Designing an antibody Fv against a Streptomyces gas vesicle protein

An arginine, flanked by two leucines in a loop, stands out at this site on a GvpL/GvpF family gas vesicle protein from Streptomyces. Nearby helices add a mix of hydrophobic and charged side chains. Nothing here is measured: all structures and binding effects are computational predictions.

Target sequence: MTEVITYAYAVARDTDGVLEAELSGLPGVADAPVHLVHTRHCDDEVAAASPVPAQDFQEAALRTHLEDLDWLESVARAHHRVIEALAARTTVLPLRLATVVAA

Starting Fv: VH: EVQLVQSGAEVKKPGESLRISCKGSGYSETGPYIEWVRQMPGKGLEWMGDILMYLGITNYSPSFQGHVTISADKSISTAYLQWSSLKASDTAMYYCARSSVSTFYLMEYWGQGTLVTVSS VL: DIVMTQTPLSLPVTPGEPASISCKSSQSLEQFSSSGPYLTWYLQKPGQSPQLLIYWASNLGSGVPDRFSGSGSGTDFTLKISRVEAEDVGVYYCQNSQLFMVTFGQGTKLEIK

Structure prediction before any mutation:
């Protein structure tokens, strides 16, 4: 599997530029790394996101997987772990579970 | 068939605590959310927050964060909405609704509502 | 925050005539979804709980008559009733469930004149 899409966790403010280092090593959904992407809105606004396999996270696959309670628990716990890590440092605007960026 | 049955109407005084309930039946096998929605007299619908029943994970509208507590007892399929200290401005109809992540939070099933009146 | 703005707020109609309700969002509802937009319409009949009418902008809820239709994308959405019937009276709400929170429009009260 070589195709990836973006799973988004939250929008946050990274005024000091230290937020990425504080997320280092934090496993995201599907054990993927968590990255910060600057939005085009302003310089200190970032989105927290992970690259995830398209096969498992494109919308049709998500509809199926999210009916599996063990899979839902895994995604929900990772999602909230990332939000909690961000919220300990800054103002966070959390996104809902299963928010993926269209290709 | 999914049903959501809410606890009965309440008449309270400012400063009192209150917990209202929403009991579900006719379960889906997916992980349901219970959504809480406020409707002040003569006003529209306001989303308060929700809870993922099986895991107890809550989300709150910023307008309600810190003002109410959402909780659940999954052993009896019941979600709760709770105030530690009611205000007159909490007078409203409160609905619960069921959604799920797999339907992207579609509120397909609604409870009958609980009228809460807070007056001195 | 995403603000949902409905127009008109009051809509008197004659039975048999069409009706149209507008809902505008302060931000695009397609930014984070491949099958979006996640824009839903509810009808709250007098004295009743809200009921699902249209989901994801254009899909009819179960048992909803086909005189109802929904359309729109981005920030602009429309609910249409091709021929209003007496049972259609009530308050119509649009709802965003996409991003980080659920927000409702203010409601449009449809009445028979």
């Amino acid at each position: 599997m070589t195709e990836v899409i973006t799973y988004a966790y939250a929008v946050a403010r990274d005024t000091d530029g230290v937020l990425e280092a504080e997320l280092s090593g934090l496993p995201g959904v599907a054990d993927a790394p968590v990255h910060l992407v600057h939005t085009r809105h302003c310089d200190d606004e970032v989105a927290a996101a992970s690259p995830v396999p398209a096969q498992d996270f494109q919308e049709a696959a998500l509809r199926t997987h999210l009916e599996d309670l063990d899979w839902l628990e895994s995604v929900a716990r990772a999602h909230h772990r990332v939000i909690e890590a961000l919220a300990a440092r800054t103002t966070v605007l959390p996104l809902r579970l299963a928010t993926v960026v269209a290709a | 068939e999914v049903q959501l049955v809410q606890s009965g109407a309440e008449v309270k005084k400012p400063g009192e605590s209150l917990r209202i309930s929403c009991k579900g039946s006719g379960y889906s096998e997916t992980g349901p959310y219970i959504e809480w929605v406020r409707q002040m007299p003569g006003k529209g619908l306001e989303w308060m927050g929700d809870i993922l029943m099986y895991l107890g994970i809550t989300n709150y509208s910023p307008s309600f964060q810190g003002h109410v507590t959402i909780s659940a007892d999954k052993s009896i399929s019941t979600a709760y909405l709770q105030w530690s200290s009611l205000k007159a401005s909490d007078t409203a109809m409160y609905y619960c609704a069921r959604s799920s992540v797999s339907t992207f939070y579609l509120m397909e099933y609604w409870g009958q509502g609980t009228l809460v009146t807070v007056s001195s | 925050d995403i603000v949902m703005t409905q127009t008109p707020l009051s809509l008197p109609v004659t039975p048999g005539e069409p009706a149209s309700i507008s809902c505008k969002s302060s931000q695009s509802l397609e930014q984070f979804s491949s099958s979006g937009p996640y824009l839903t319409w509810y009808l709250q009949k007098p004295g009743q709980s809200p009921q699902l009418l249209i989901y994801w902008a254009s899909n009819l809820g179960s048992g909803v008559p086909d005189r109802f239709s929904g359309s729109g994308s981005g920030t602009d959405f429309t609910l249409k009733i091709s021929r209003v019937e007496a049972e259609d009276v009530g308050v119509y709400y649009c709802q965003n469930s996409q991003l980080f929170m659920v927000t409702f429009g203010q409601g449009t009260k449809l009445e028979i004149k």

Numbering runs sequentially along each chain, with no antibody scheme. Binder residues always carry VH or VL, and all others belong to the target. Each variant is built on the working design, the best so far, and compared with it.

At the start, that arginine, Arg96, forms salt bridges with VH Glu35 and VH Asp50 and lies against VH Tyr105. VH Leu55 and VH Ile57 meet the helical residues Glu73 and His80, VH Val101 touches Leu66 and Leu97, and CDR-L1 hydrogen-bonds to Glu59.

The first variant is VL Phe100→Ile in CDR-L3, where the phenylalanine rests on Leu93 and Leu95. It is predicted to bind much more tightly and becomes the working design. The isoleucine lies along Pro94, Leu95 and Arg96, with a backbone-to-backbone hydrogen bond to Pro94. VL Gln98 gains a similar bond to Arg96, and VL Phe32 reaches Ala47. The smaller side chain probably lets the two main chains come close enough to pair.

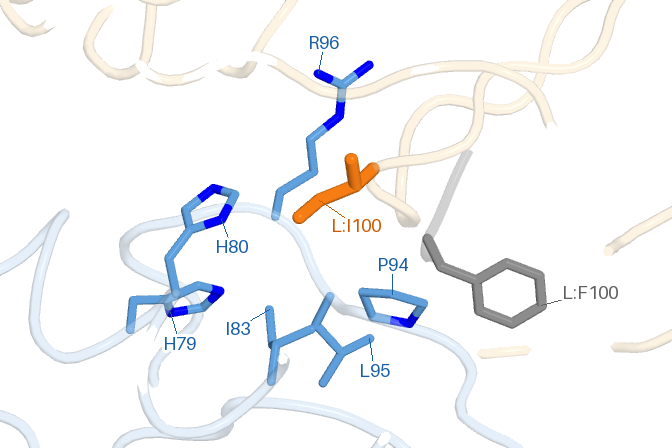
VL Phe100→Ile near Pro94, Leu95 and Arg96, with the old binder overlaid on the new pose, the old side chain gray, the new one orange and target residues blue. Only one of the repeated predictions is pictured each time, with dashes for its possible hydrogen bonds; the description keeps to bonds found in a majority of the models.

VH Leu55→Pro comes paired with VL Ile100→Arg. The leucine, in CDR-H2, now touches Leu69, Leu72 and Glu73, and the isoleucine covers Pro94 through Arg96. Predicted binding is far weaker, and the variant is dropped. The Fv cannot be placed reliably. Proline may distort its loop, or arginine may bring charge onto a largely nonpolar patch.

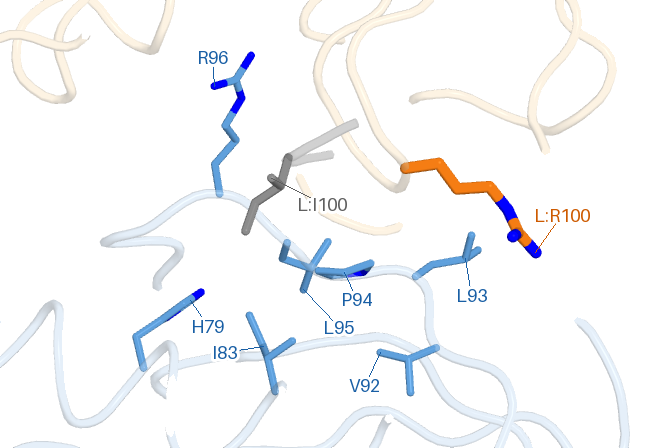
VL Ile100→Arg, overlaid on the working design's pose beside Leu93, Pro94, Leu95 and Arg96.

In CDR-L1, VL Gln31→Leu replaces a side chain that only grazes Thr39, Arg40 and target Val101. The variant is predicted to bind more weakly, so the glutamine stays. The leucine meets Val11 and His41, VL Phe32 picks up target Val101, and the VH Thr30 backbone bonds to Glu67. These added contacts do not explain the loss.

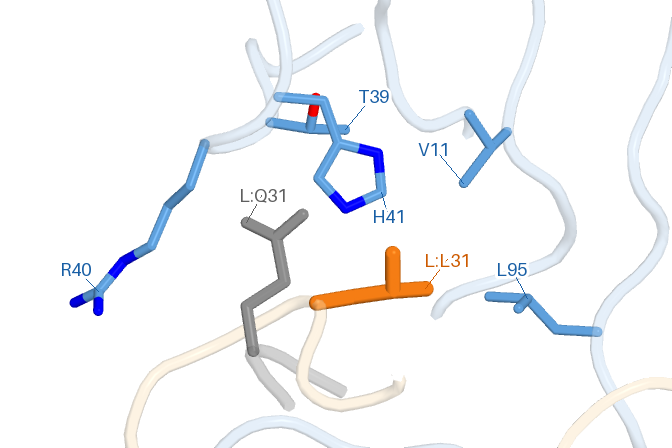
VL Gln31→Leu among Val11, Thr39, Arg40 and His41.

The next variant combines VH Ile57→Tyr and VL Ser34→Val. The isoleucine sits against Ala76 and His80, while the serine now just brushes Glu59. Together they weaken predicted binding, and neither is kept. The tyrosine has the same partners as before, the valine finds target Val101, and VH Thr30 gains Leu69. The larger ring may add bulk without benefit, but its effect is not isolated.

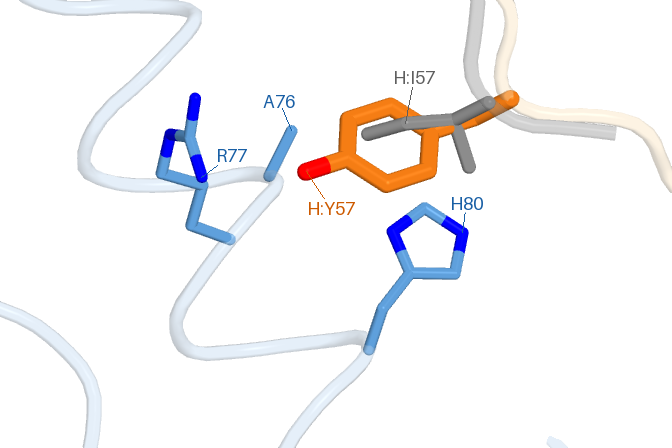
VH Ile57→Tyr beside Ala76, Arg77 and His80.

VH Leu55→His and VL Ser34→Arg change the leucine on Leu69, Leu72 and Glu73 and the serine near Glu59. This pair is predicted to bind much more weakly and is set aside. The histidine retains only Glu73, the arginine bonds to the Ala98 backbone and leans on target Val100, and the Fv shifts. Losing hydrophobic contact with the helical leucines is a plausible cost, though the arginine could also drive the shift.

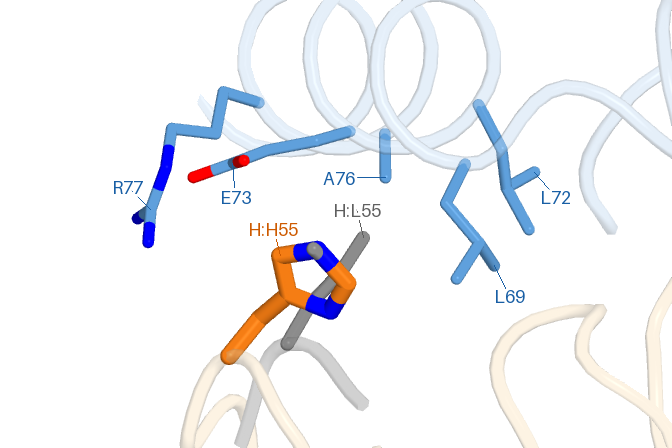
VH Leu55→His with Leu69, Leu72 and Glu73.

VH Val101→Met, in CDR-H3, is tried with VL Ser34→Asn. The valine contacts Leu66 and Leu97, and the serine hardly reaches Glu59. Modelled binding weakens sharply, leaving the working design unchanged. Methionine adds Leu72, and asparagine skims target residues 100 to 102. However, VH Thr30 leaves Glu67, and the VL Ser97 backbone loses a hydrogen bond to Arg96. The longer methionine may nudge the Fv off these contacts.

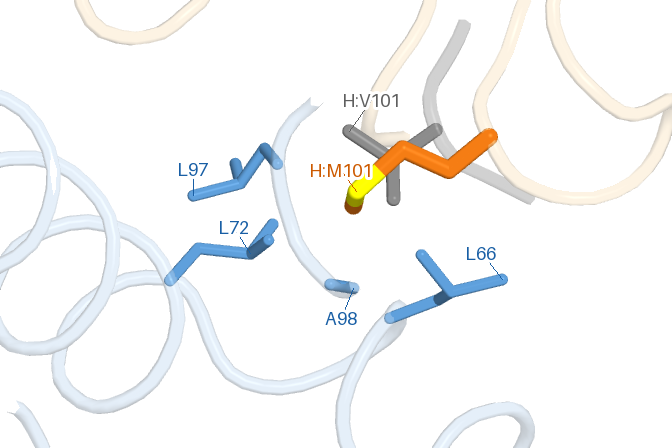
VH Val101→Met among Leu66, Leu72, Leu97 and Ala98.

Four mutations arrive together: VH Leu55→Asp, VH Val101→Ile, VH Tyr105→Glu and VL Gln98→Tyr. The leucine touches Leu69, Leu72 and Glu73, and the valine Leu66 and Leu97. VH Tyr105 covers Arg96 and Leu97 and bonds to the Leu97 backbone, while the glutamine pairs backbones with Arg96. The variant is expected to bind far more weakly and is discarded. No dependable complex emerges. New acids facing leucines, one also near Glu73, are a likely burden, but no single mutation can be blamed.

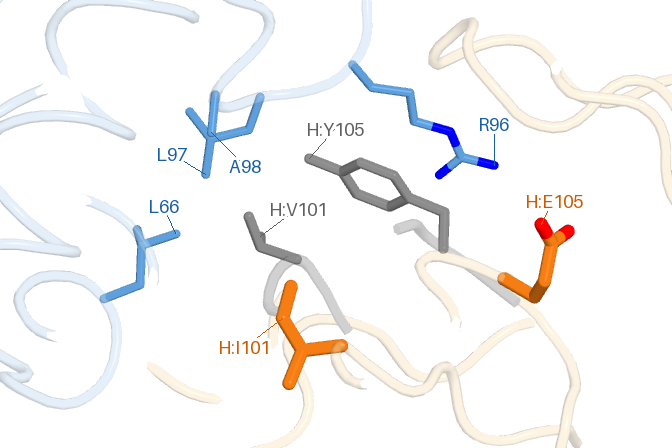
VH Val101→Ile and VH Tyr105→Glu, overlaid on the working design's pose near Leu66, Arg96 and Leu97.

VL Leu29→Ser alters a CDR-L1 residue in faint contact with Val11 and Leu95. The prediction is weaker binding, and the leucine is retained. Serine has no lasting contact with the target, VH Leu55 loses Leu72, and VL Ser97 loses its backbone bond to Arg96. Such distant effects suggest that the leucine supports the loop shape that seats the Fv.

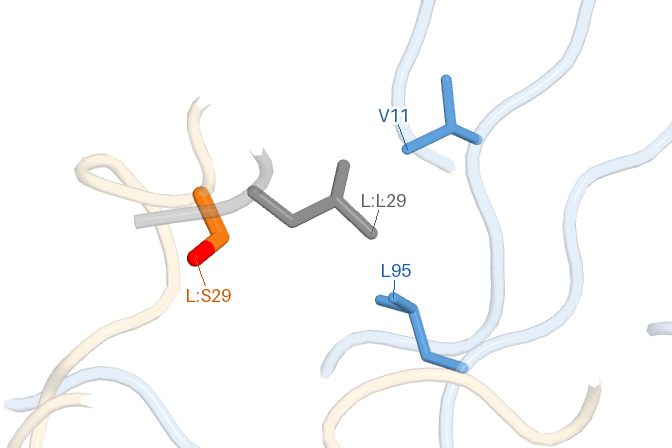
VL Leu29→Ser near Val11 and Leu95.

VH Tyr54→Gly removes a CDR-H2 ring that lightly touches Leu69. Without it, the Fv is predicted to bind much more weakly, so the tyrosine remains. Glycine still grazes Leu69, but VH Tyr105 no longer rests against Leu97. The local contacts explain little; glycine may leave the loop too flexible.

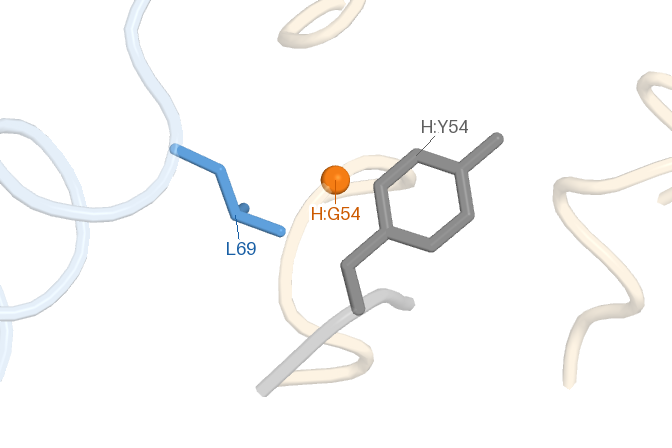
VH Tyr54→Gly next to Leu69.

VL Phe32→Pro replaces the CDR-L1 ring lying among Ala8, Val11, Ala47 and Leu95. Computed binding is far weaker, and the mutation is rejected. The position of the Fv becomes uncertain. Proline probably cannot cover this hydrophobic patch, and it may also bend the loop.

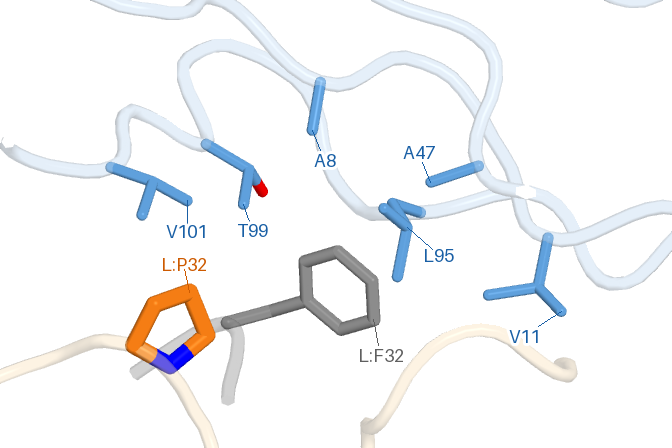
VL Phe32→Pro, overlaid on the working design's pose with Ala8, Val11, Ala47 and Leu95.

VL Ile100→Tyr changes the residue that runs along Pro94, Leu95 and Arg96 and bonds to the Pro94 backbone. This variant is predicted to bind much more weakly, and isoleucine keeps its place. There is no trustworthy arrangement from which to read contacts. Since phenylalanine also does worse here, an aromatic ring seems too bulky for close backbone pairing.

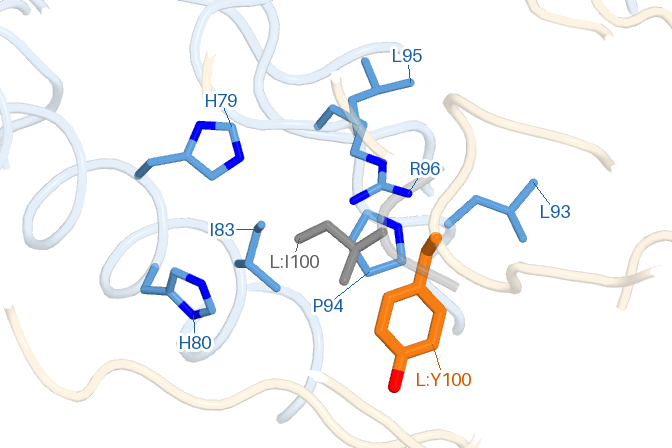
VL Ile100→Tyr, overlaid on the working design's pose near His79, Ile83, Pro94 and Arg96.

Another variant carries VH Ile57→Tyr, VH Val101→Thr, VH Ser102→Leu and VL Phe32→Ile. Beforehand, the isoleucine meets Ala76 and His80, the valine meets Leu66 and Leu97, the serine brushes Arg63, and the phenylalanine covers the Val11 patch. Predicted binding falls steeply, and the set is dropped. No reliable complex is obtained. Losing the ring or putting a hydroxyl between leucines could each contribute.

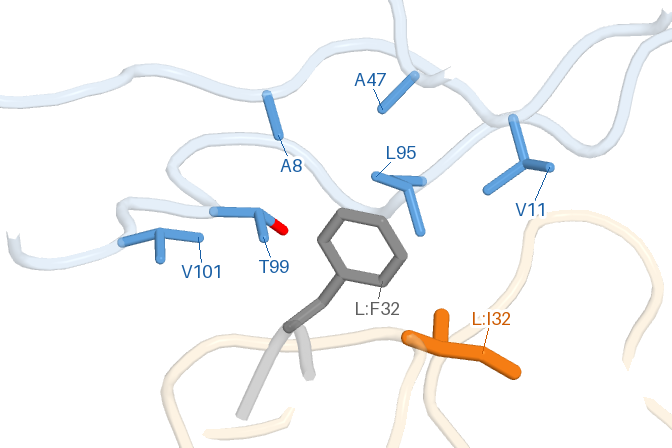
VL Phe32→Ile, overlaid on the working design's pose among Ala8, Val11, Ala47 and Leu95.

VH Leu55→Ile is combined with VH Phe104→Leu. The old leucine lies on Leu69, Leu72 and Glu73, and the CDR-H3 phenylalanine on Glu59 and Arg63. The pair is predicted to bind more tightly, and both mutations enter the working design. VH Ile55 keeps those partners and adds a backbone hydrogen bond to Arg77, which VH Ile57 now touches too. VL Gln27 bonds to Glu45, while VH Leu104 makes no persistent contact and VH Val101 loses Leu97. A closer fit around Arg77 may outweigh the losses, though the credit cannot be divided.

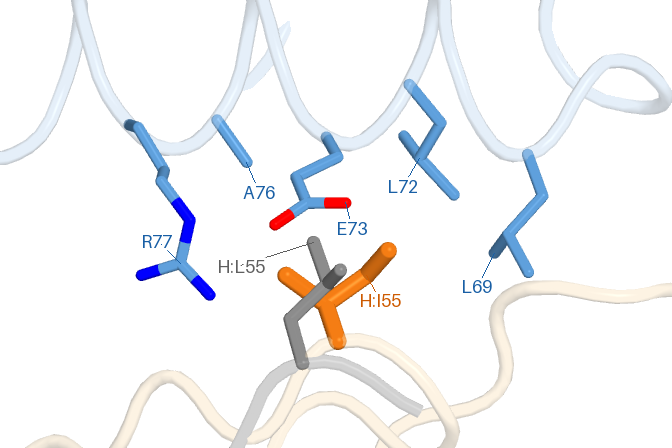
VH Leu55→Ile with Leu69, Leu72, Glu73 and Arg77.

VH Thr30→His and VH Ile57→Leu follow. The CDR-H1 threonine hydrogen-bonds to the Leu66 backbone, and the isoleucine spans Ala76, Arg77 and His80. Much weaker binding is predicted, so neither is adopted. Histidine bonds to the Glu67 backbone instead and touches Glu67 and Leu69. The leucine misses Arg77, and the bonds from VH Ile55 to Arg77 and VL Gln27 to Glu45 disappear. Undoing those recent gains is a likely cause.

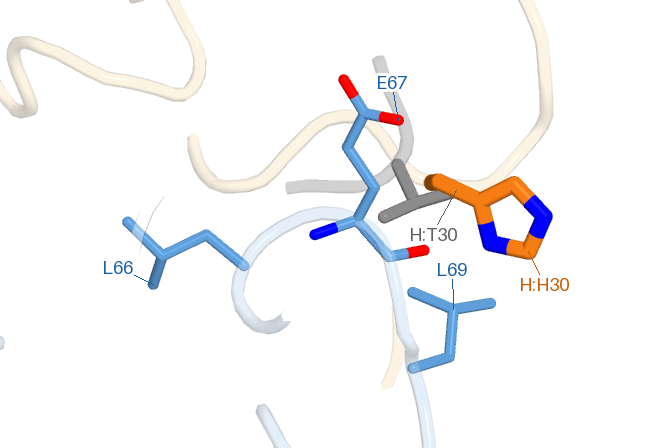
VH Thr30→His beside Leu66, Glu67 and Leu69.

CDR-H3 next receives VH Ser100→Tyr, VH Val101→Ile, VH Ser102→Leu and VH Tyr105→Gly. Neither serine holds a contact, the valine touches Leu66, and the tyrosine covers Arg96 and Leu97 and bonds to the Leu97 backbone. The variant is predicted to bind more tightly, and all four carry forward. VH Ile101 reaches Leu66, Leu72 and Leu97, and VH Leu102 lies on Leu62, Arg63 and Leu66. VH Tyr100 only skims Arg63, as VH Gly105 does Arg96. VL Ile100 gains a backbone bond to Arg96, while VL Leu99 loses Leu95. Wider coverage of the leucine cluster probably makes up for the lost ring. Two of these mutations appeared in rejected variants, so a poor combination does not rule out its members.

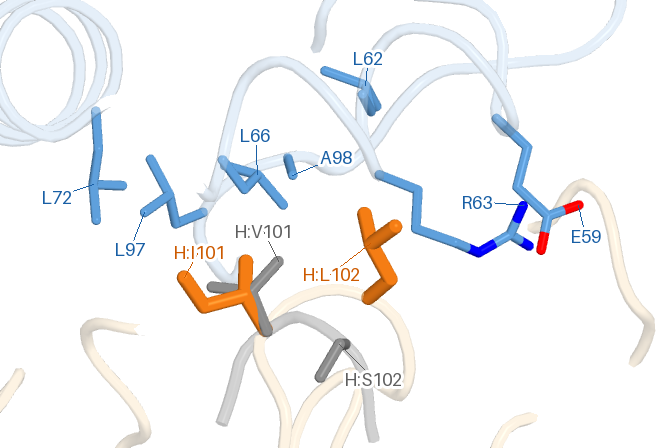
VH Val101→Ile and VH Ser102→Leu among Leu62, Arg63, Leu66, Leu72 and Leu97.

VL Leu99→Arg changes a CDR-L3 residue that touches Leu93 and bonds through its backbone to Arg96. Binding is computed to be far weaker, and the leucine stays. Arginine preserves both interactions, so the contacts offer no explanation. A charge beside Leu93 may carry a desolvation cost.

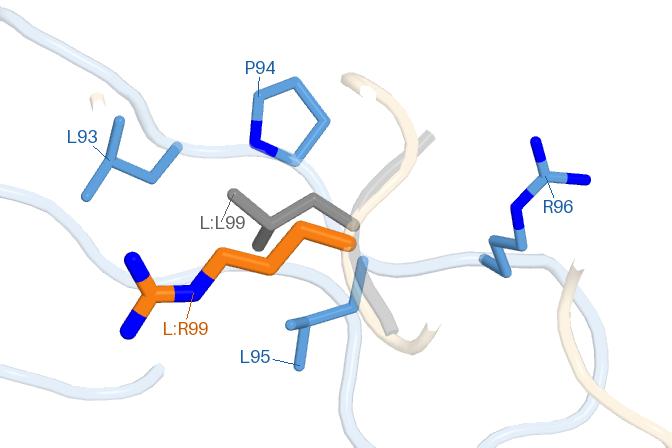
VL Leu99→Arg alongside Leu93, Pro94, Leu95 and Arg96.

VH Thr30→Tyr, VH Ile101→Leu, VL Gln31→Asp and VL Val102→Gly are made together. The threonine bonds to the Leu66 backbone, the isoleucine contacts Leu66, Leu72 and Leu97, the glutamine rests on Thr39, and the valine grazes Arg96. The result is predicted to bind much more weakly and is not kept. The tyrosine pairs backbones with Leu66 and touches Glu67 and Leu69, and VH Ile55 picks up Leu69. The leucine trades Leu72 for Ala98, the aspartate just reaches Arg40, and the glycine loses touch with the target. The cost may be spread over several positions.

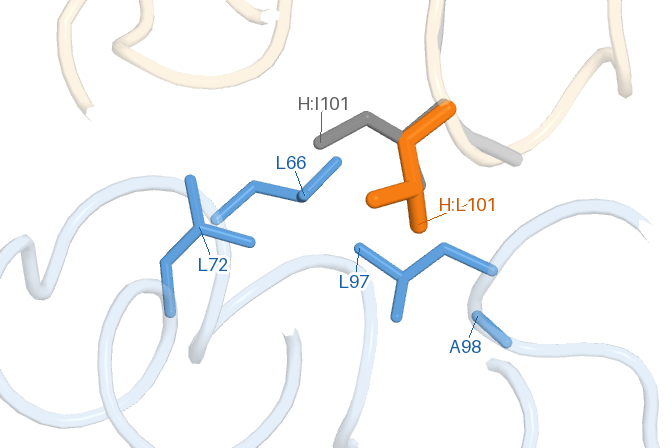
VH Ile101→Leu with Leu66, Leu72, Leu97 and Ala98.

VH Ile101→Phe, on its own, replaces the side chain between Leu66, Leu72 and Leu97. Predicted binding is much weaker, and the isoleucine is retained. The ring touches the same leucines, but VL Leu99 loses its backbone bond to Arg96. Extra bulk here may lever CDR-L3 away from the target loop.

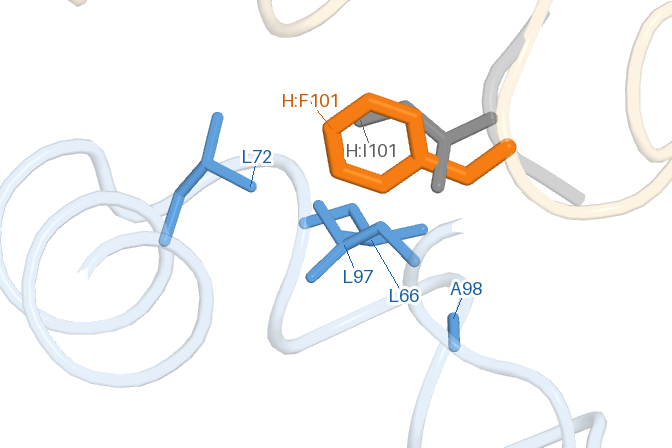
VH Ile101→Phe among Leu66, Leu72, Leu97 and Ala98.

The best design overall carries VL Phe100→Ile, VH Leu55→Ile, VH Ser100→Tyr, VH Val101→Ile, VH Ser102→Leu, VH Phe104→Leu and VH Tyr105→Gly. It is predicted to bind much more tightly than the start, and its interface is modelled with confidence.

Final Fv: VH: EVQLVQSGAEVKKPGESLRISCKGSGYSETGPYIEWVRQMPGKGLEWMGDILMYIGITNYSPSFQGHVTISADKSISTAYLQWSSLKASDTAMYYCARSYILTLGLMEYWGQGTLVTVSS VL: DIVMTQTPLSLPVTPGEPASISCKSSQSLEQFSSSGPYLTWYLQKPGQSPQLLIYWASNLGSGVPDRFSGSGSGTDFTLKISRVEAEDVGVYYCQNSQLIMVTFGQGTKLEIK

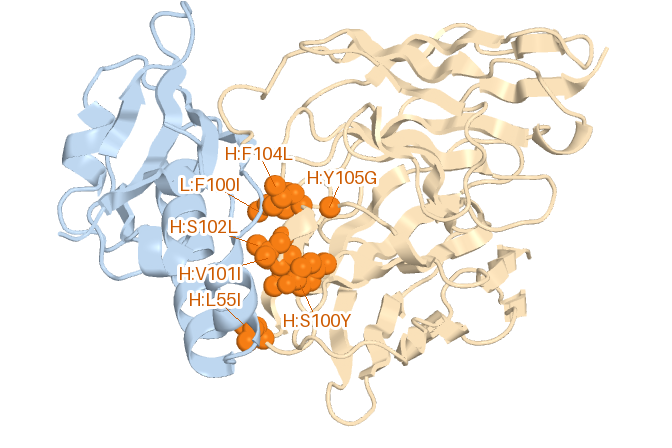
The whole final complex, with the target pale blue, the binder pale orange and side chains that differ from the start as orange spheres.

The predictions favor a binder that holds the Arg96 loop through both charge and backbone pairing. VH Glu35 and VH Asp50 supply the salt bridges, though neither is tested by mutation. VL Gln98, VL Leu99 and VL Ile100 supply backbone hydrogen bonds, and the preference for isoleucine over an aromatic ring at VL 100 is the clearest single result.

Around that loop, the favored side chains are mostly hydrophobic. VH Ile101 and VH Leu102 cover the leucines around Leu66, and VH Ile55 and VH Ile57 follow the helix from Leu72 to His80, although much of this evidence comes from combined mutations. VL Phe32 covers the patch at Val11, Ala47 and Leu95. VH Tyr54, VL Leu29 and VL Gln31 are worth keeping despite their modest contacts.

The predictions argue against phenylalanine or tyrosine at VL 100, phenylalanine at VH 101, arginine at VL 99, proline at VL 32 and glycine at VH 54, and less certainly against polar residues or proline at VH 55. They favor medium-sized, branched side chains that cover the target's leucines while leaving the backbone bonds to Pro94 and Arg96 intact.